Interviewer: A tyrosine on one strand of this target, a Crp/Fnr family transcriptional regulator from Eubacteriales, offers both a ring to lean on and a hydroxyl for hydrogen bonding.

The target reads: MSNPKTIPDLDRFAFFHGLPPAFLQTWKRNFSRMSFAKRQRLVFPSSCSDVIFFVLSGKVKIAYTSEDGKEFAIAILSAGEVYSEHSLALATAIEKTEVLYVSMADFKAMMDECPELARHLVRLLGKILRLTNDLIVDLAFRETSSRLARVFRRTMQGKNDNAIYLTHEELASLSGSTRQTINEILRHWEQQGIVALHRGYVVLLLPERLWEKISHEYS

The starting minibinder, 64 residues long, reads: SITPRDLVRIMFAFITFFVSSPDLLRDLEAAKDEYEADPNADAQEFFRRAARIARAHGIDFGYN

How do they meet?

Designer: Every structure and binding outcome here comes from computation, with nothing measured. That tyrosine, target Y64, touches binder I2, D6 and I10. Further along the binder's first helix, F14 and F18 lie on a largely hydrophobic surface around target L125. The binder's third helix and tail cover the target helix carrying L129, R130 and N133.

Interviewer: The first candidate pairs two binder swaps, I2V and F61H. I2 touches target Y64, F72 and L139, while F61 covers target V122, L125, G126 and L129, its backbone hydrogen-bonding to R130. What happens?

Designer: It is a poorer predicted binder, so the start remains the baseline, the design to beat. No reliable pose emerges. Histidine may be too polar for that patch, though the swaps aren't separated.

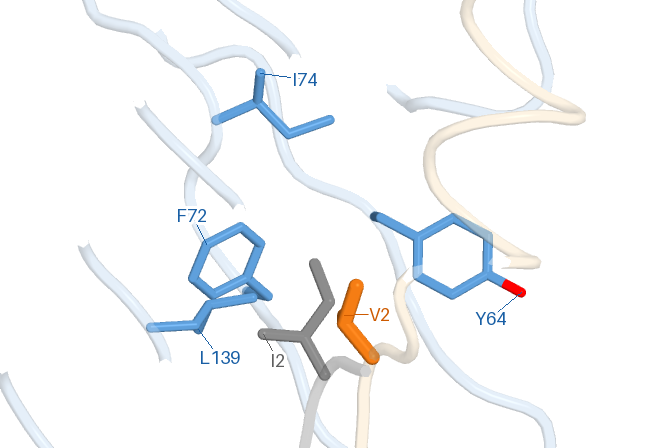
I2V near target Y64, F72 and L139, with the old side chain gray, the new one orange and target residues blue. Only one of the repeated predictions is pictured each time, with dashes for its possible hydrogen bonds; the text follows the consensus of the predictions, so the two can differ.

Interviewer: What about F17S? That first-helix ring rests against target D50, S84, H86 and M104.

Designer: This is a far better predicted binder and becomes the baseline. S17 makes a backbone hydrogen bond to target K108. The site is fairly polar, so a small hydroxyl probably suits it better than a bulky ring.

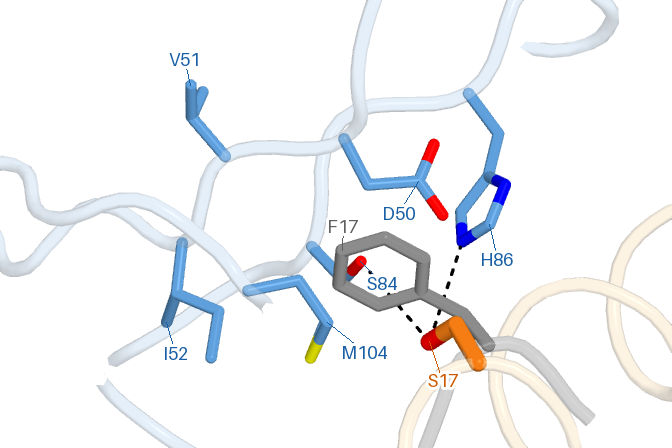
F17S among target D50, S84, H86 and M104.

Interviewer: And A54F, at a third-helix position with no lasting target contact?

Designer: Predicted binding is about the same, so alanine stays. The phenylalanine finds no steady partner either. Elsewhere, binder S1 picks up target S219, and binder G62 loses its backbone hydrogen bond to target R130.

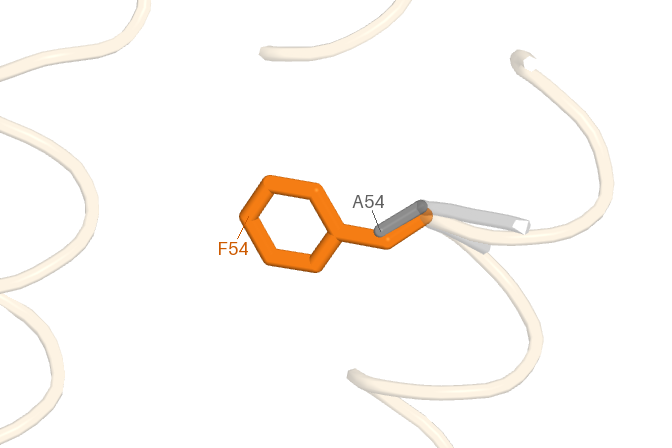
A54F, with no target residue near enough to show.

Interviewer: V19, in the loop after the first helix, only grazes target K108. How does V19Y fare?

Designer: It is expected to hurt badly, and the binder can't be placed with confidence. So light a contact doesn't explain that, though tyrosine may be too large here.

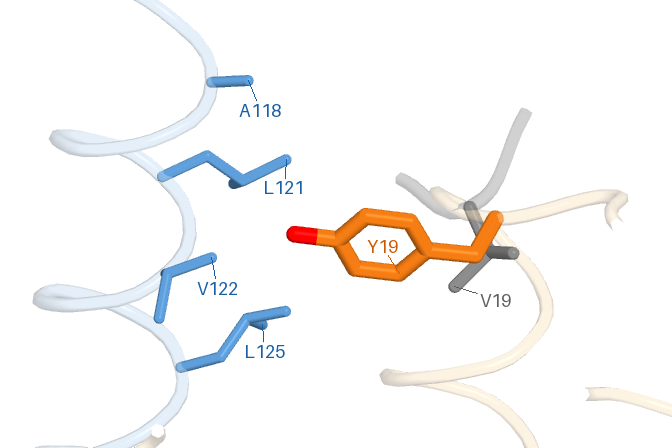
V19Y beside target A118, L121, V122 and L125.

Interviewer: S17P replaces the serine whose backbone bonds to target K108. What does that do?

Designer: It gives a poorer predicted binder. The backbone bond survives, and binder M11 even gains contact with target L129. The cost may come from proline straining the helix, or from losing the hydroxyl.

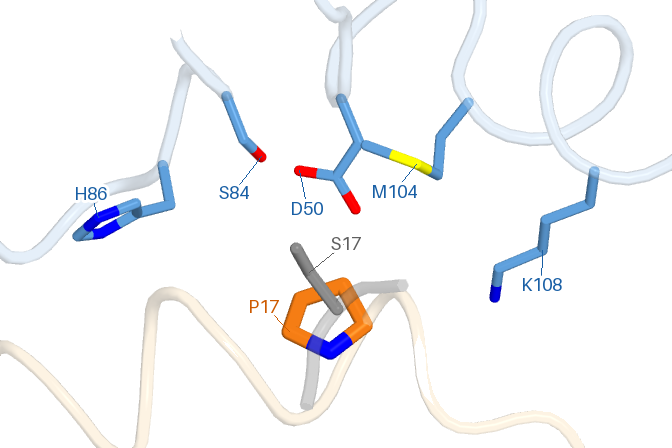
S17P with target D50, S84, H86, M104 and K108.

Interviewer: How about A13L, where the first helix brushes target H86?

Designer: That candidate is a much poorer predicted binder, with no dependable pose. Alanine perhaps lets the helix sit close to the target's loop in a way leucine disturbs.

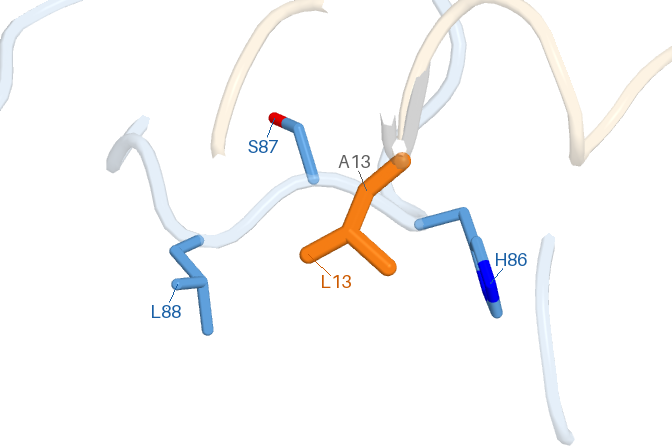
A13L next to target H86, S87 and L88.

Interviewer: One turn earlier, R9 just reaches target L88. What comes of R9W?

Designer: Expect it to hurt a great deal. The modelled complex is too uncertain to show why, but the swap trades a flexible, charged side chain for a rigid, bulky one.

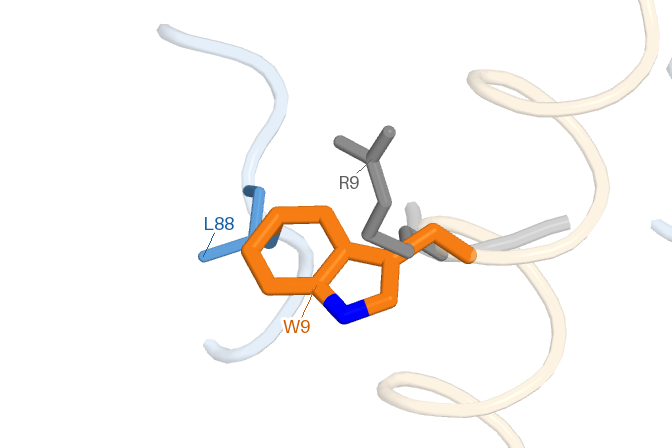
R9W alongside target L88.

Interviewer: T3V changes a residue just before the first helix, in faint contact with target L139. What is the outcome?

Designer: A far poorer predicted binder, lacking a trustworthy pose. Valine has nearly threonine's shape but no hydroxyl. Threonine often caps the start of a helix, so a lost cap is a plausible cause.

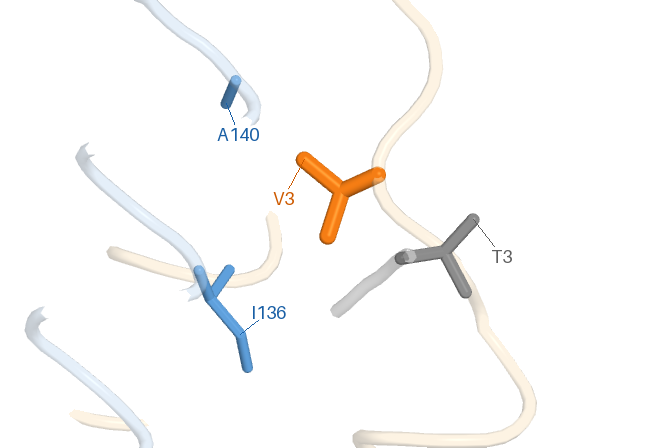
T3V near target I136 and A140.

Interviewer: Take F18L with Y63Q. F18 nestles among target I52, S84, M104, F107, L121 and L125, and the tail's Y63 lies along target L129, R130 and N133. How does the pair do?

Designer: Together they are expected to hurt severely, and no clear arrangement is found. Leucine may underfill the pocket, and glutamine lacks tyrosine's broad face, but either or both could be responsible.

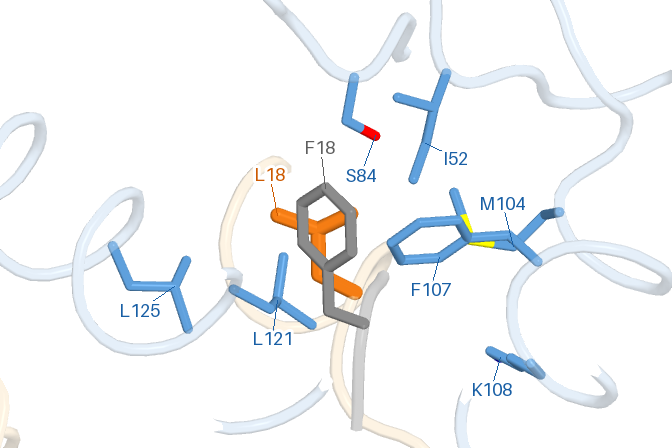
F18L surrounded by target I52, M104, F107, L121 and L125.

Interviewer: I2D puts a charge where isoleucine meets target Y64, F72 and L139. Does it matter?

Designer: Hardly, for predicted binding, and the baseline keeps I2. The aspartate makes no stable contact, but binder T3 takes up target F72 and L139, and binder L7 shifts from target L139 to I74. Binder F14 and I15 lose target H86 and L129, respectively. Neighbours seem able to cover for the isoleucine.

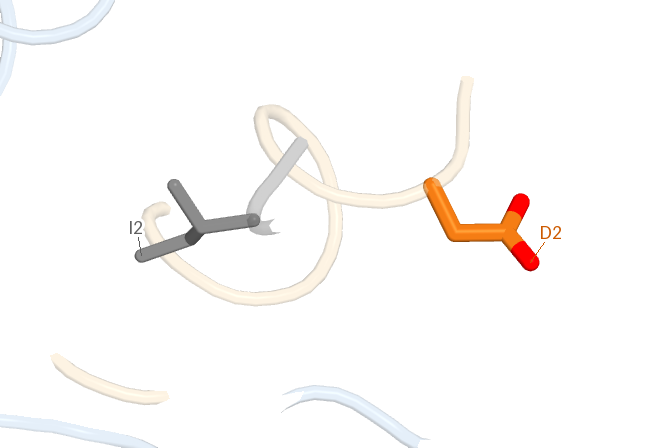
I2D, with the old binder overlaid on the new pose and no target residue close enough to draw.

Interviewer: Suppose A13L comes with F61V. In the baseline, A13 skims target H86, and F61 covers target V122, L125 and L129.

Designer: The result is a much poorer predicted binder. L13 presses on target H86 and L88, V61 keeps only target L129, and binder F14 loses target H86 and L125. Valine may be too short, but A13L alone is already predicted to be very costly, so valine's share is unclear.

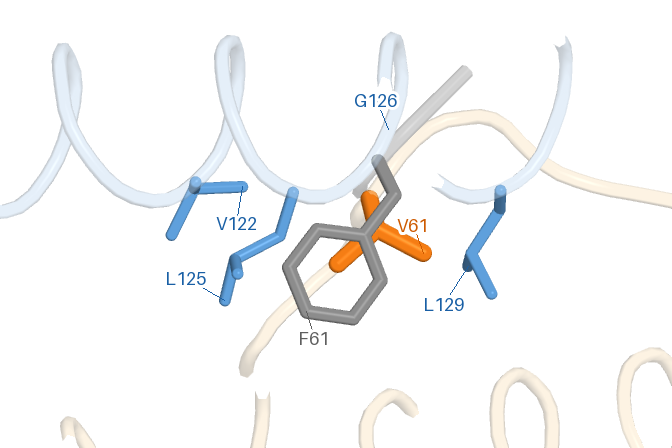
F61V facing target V122, L125, G126 and L129.

Interviewer: What of Y63W, enlarging the ring that lies on target L129, R130 and N133?

Designer: It is expected to hurt sharply, leaving no convincing pose. Being aromatic is apparently not enough here, and tyrosine's size or hydroxyl may matter.

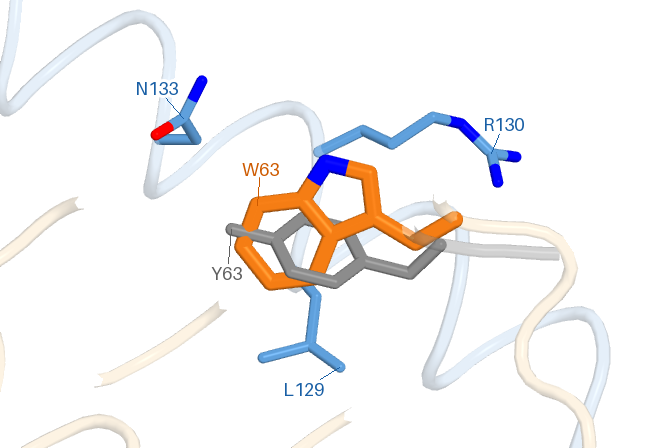
Y63W by target L129, R130 and N133.

Interviewer: Another candidate combines I2A, at the contact with target Y64, F72 and L139, and F61Q, over target V122, L125 and L129. Where does it land?

Designer: Far below the baseline as a predicted binder, with its placement unresolved. Since position 2 tolerates aspartate, I suspect the polar glutamine on a hydrophobic patch, although this pair can't establish that.

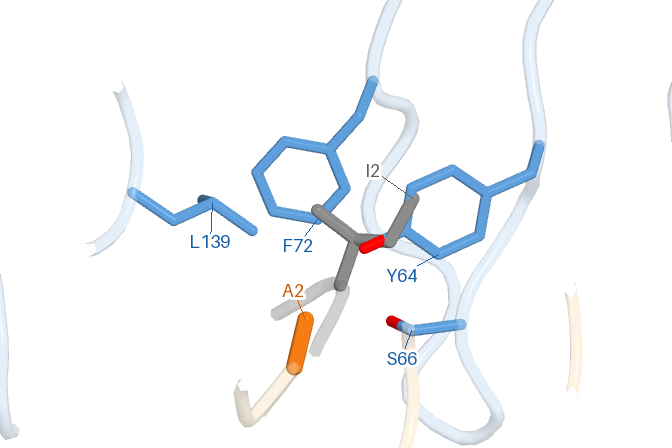
I2A near target Y64, S66, F72 and L139.

Interviewer: V19E puts an acid where valine lightly touches target K108. What follows?

Designer: It is expected to hurt greatly, despite the lysine nearby, and there is no reliable pose to inspect. With tyrosine also disfavoured, this position may need a compact nonpolar side chain.

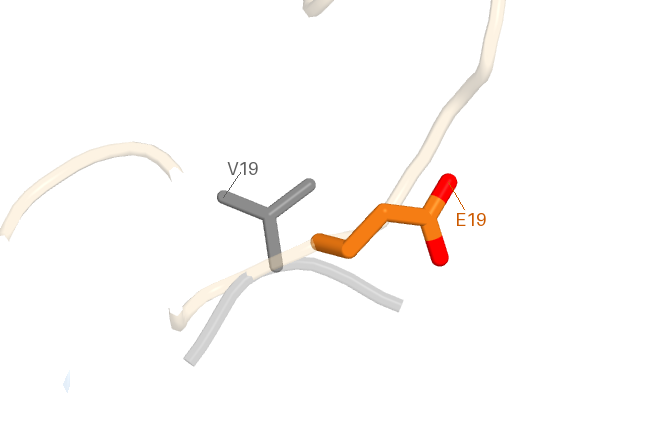
V19E, with no target residue within drawing range.

Interviewer: And R9F, replacing the arginine at the fringe of target L88?

Designer: That makes a far poorer predicted binder. Phenylalanine only skims L88 too, and binder L7 loses target L139, which hardly explains so large a drop. Both aromatic swaps remove a positive charge that may support the binder's own helix.

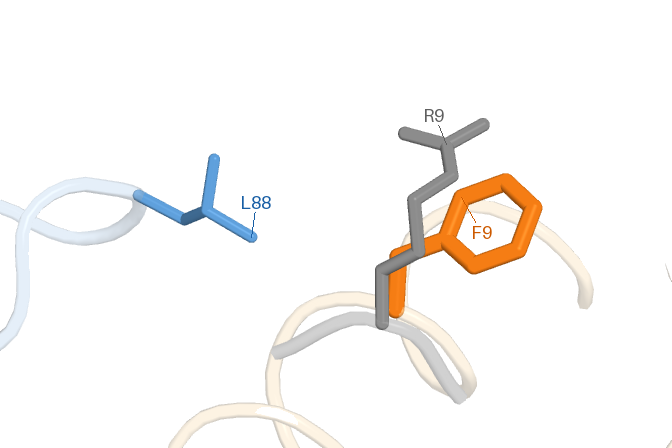
R9F beside target L88.

Interviewer: Consider A50V with F61L. A50, in the third helix, has no persistent target contact, while F61 rests on target V122, L125 and L129. How do they compare?

Designer: The pair is expected to help, and both join F17S in the baseline. V50 still has no steady partner on the target, L61 holds target V122 and L129, and binder F14 loses target L125. Those contacts don't explain the gain. Leucine keeps the position hydrophobic and valine might improve internal packing, but neither can take sole credit.

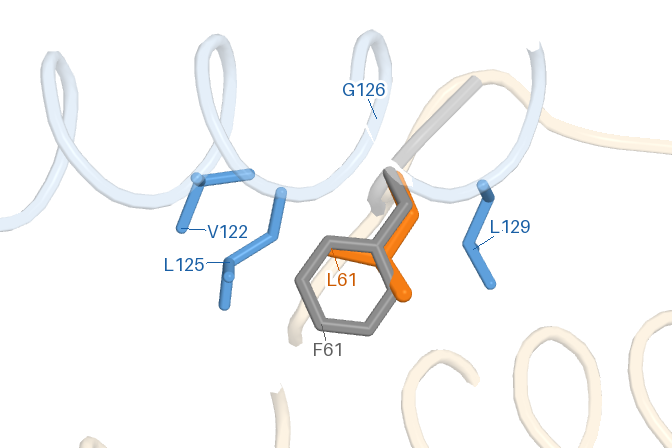
F61L against target V122, L125, G126 and L129.

Interviewer: F47 sits in the third helix against target L129, T132 and I136. What does F47L give?

Designer: A better predicted binder, so it is carried forward. L47 keeps target L129 and T132 and exchanges I136 for N133. Binder P4 now meets target I136 as binder A43 leaves it, and binder M11 gains target I128 and L129. The smaller side chain may let the first helix settle closer.

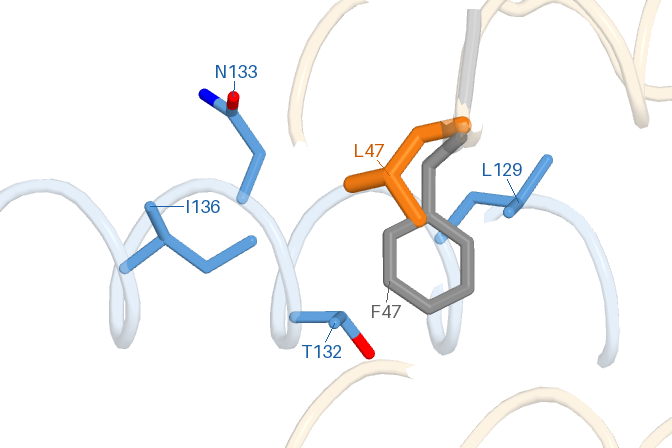
F47L with target L129, T132, N133 and I136.

Interviewer: On the same helix, Q44 hydrogen-bonds to target N133 and leans on I136. And Q44R?

Designer: Predicted binding is essentially unchanged, so glutamine stays. Arginine preserves both interactions and adds target V137, suggesting that either long polar side chain can serve.

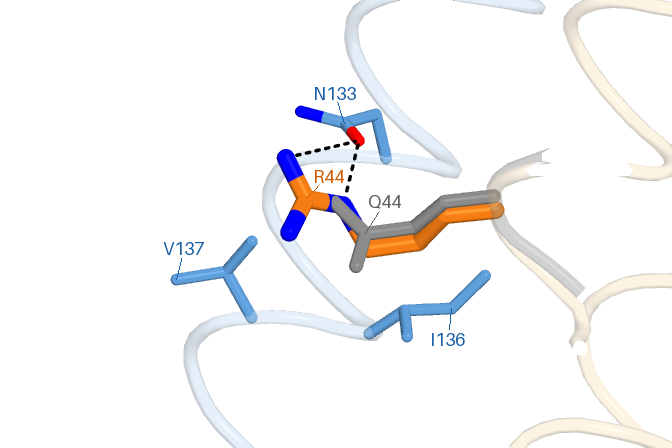
Q44R near target N133, I136 and V137.

Interviewer: Which design comes out best overall?

Designer: The one carrying F17S, F47L, A50V and F61L. It is a far better predicted binder than the start, with a confidently modelled interface.

Its sequence is: SITPRDLVRIMFAFITSFVSSPDLLRDLEAAKDEYEADPNADAQEFLRRVARIARAHGIDLGYN

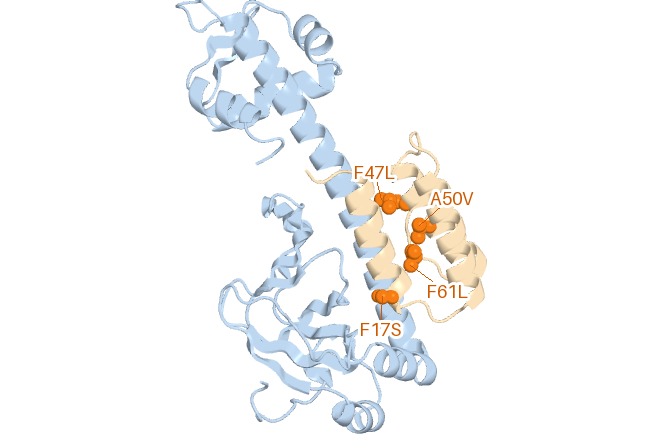
The whole final complex, with the target pale blue, the binder pale orange and side chains that differ from the start as orange spheres.

Interviewer: So what does this target want from a binder?

Designer: The predictions favour a hydrophobic face on the first helix. Binder L7, M11 and I15 follow the target helix from I136 to L125, while binder I10 meets target Y64 and I74. Binder F14 lies against target Y83 and I128, and binder F18 fills the pocket by target I52 and F107. Beside that face they favour small residues: alanine at 13, against target H86, and serine at 17, which in the final model hydrogen-bonds to target S84 as well as K108.

Across the third helix and tail, they favour leucine at 47, leucine at 61 together with valine at 50, tyrosine at 63, and glutamine or arginine at 44 to bond with target N133. Binder positions 2 and 54 each tolerate a drastic swap, but light contact is no sign that a position is free, since T3, R9 and V19 are all best kept. The predictions argue against aromatics at 9, extra bulk at 13, phenylalanine or proline at 17, tryptophan at 63 and, less certainly, polar side chains at 61.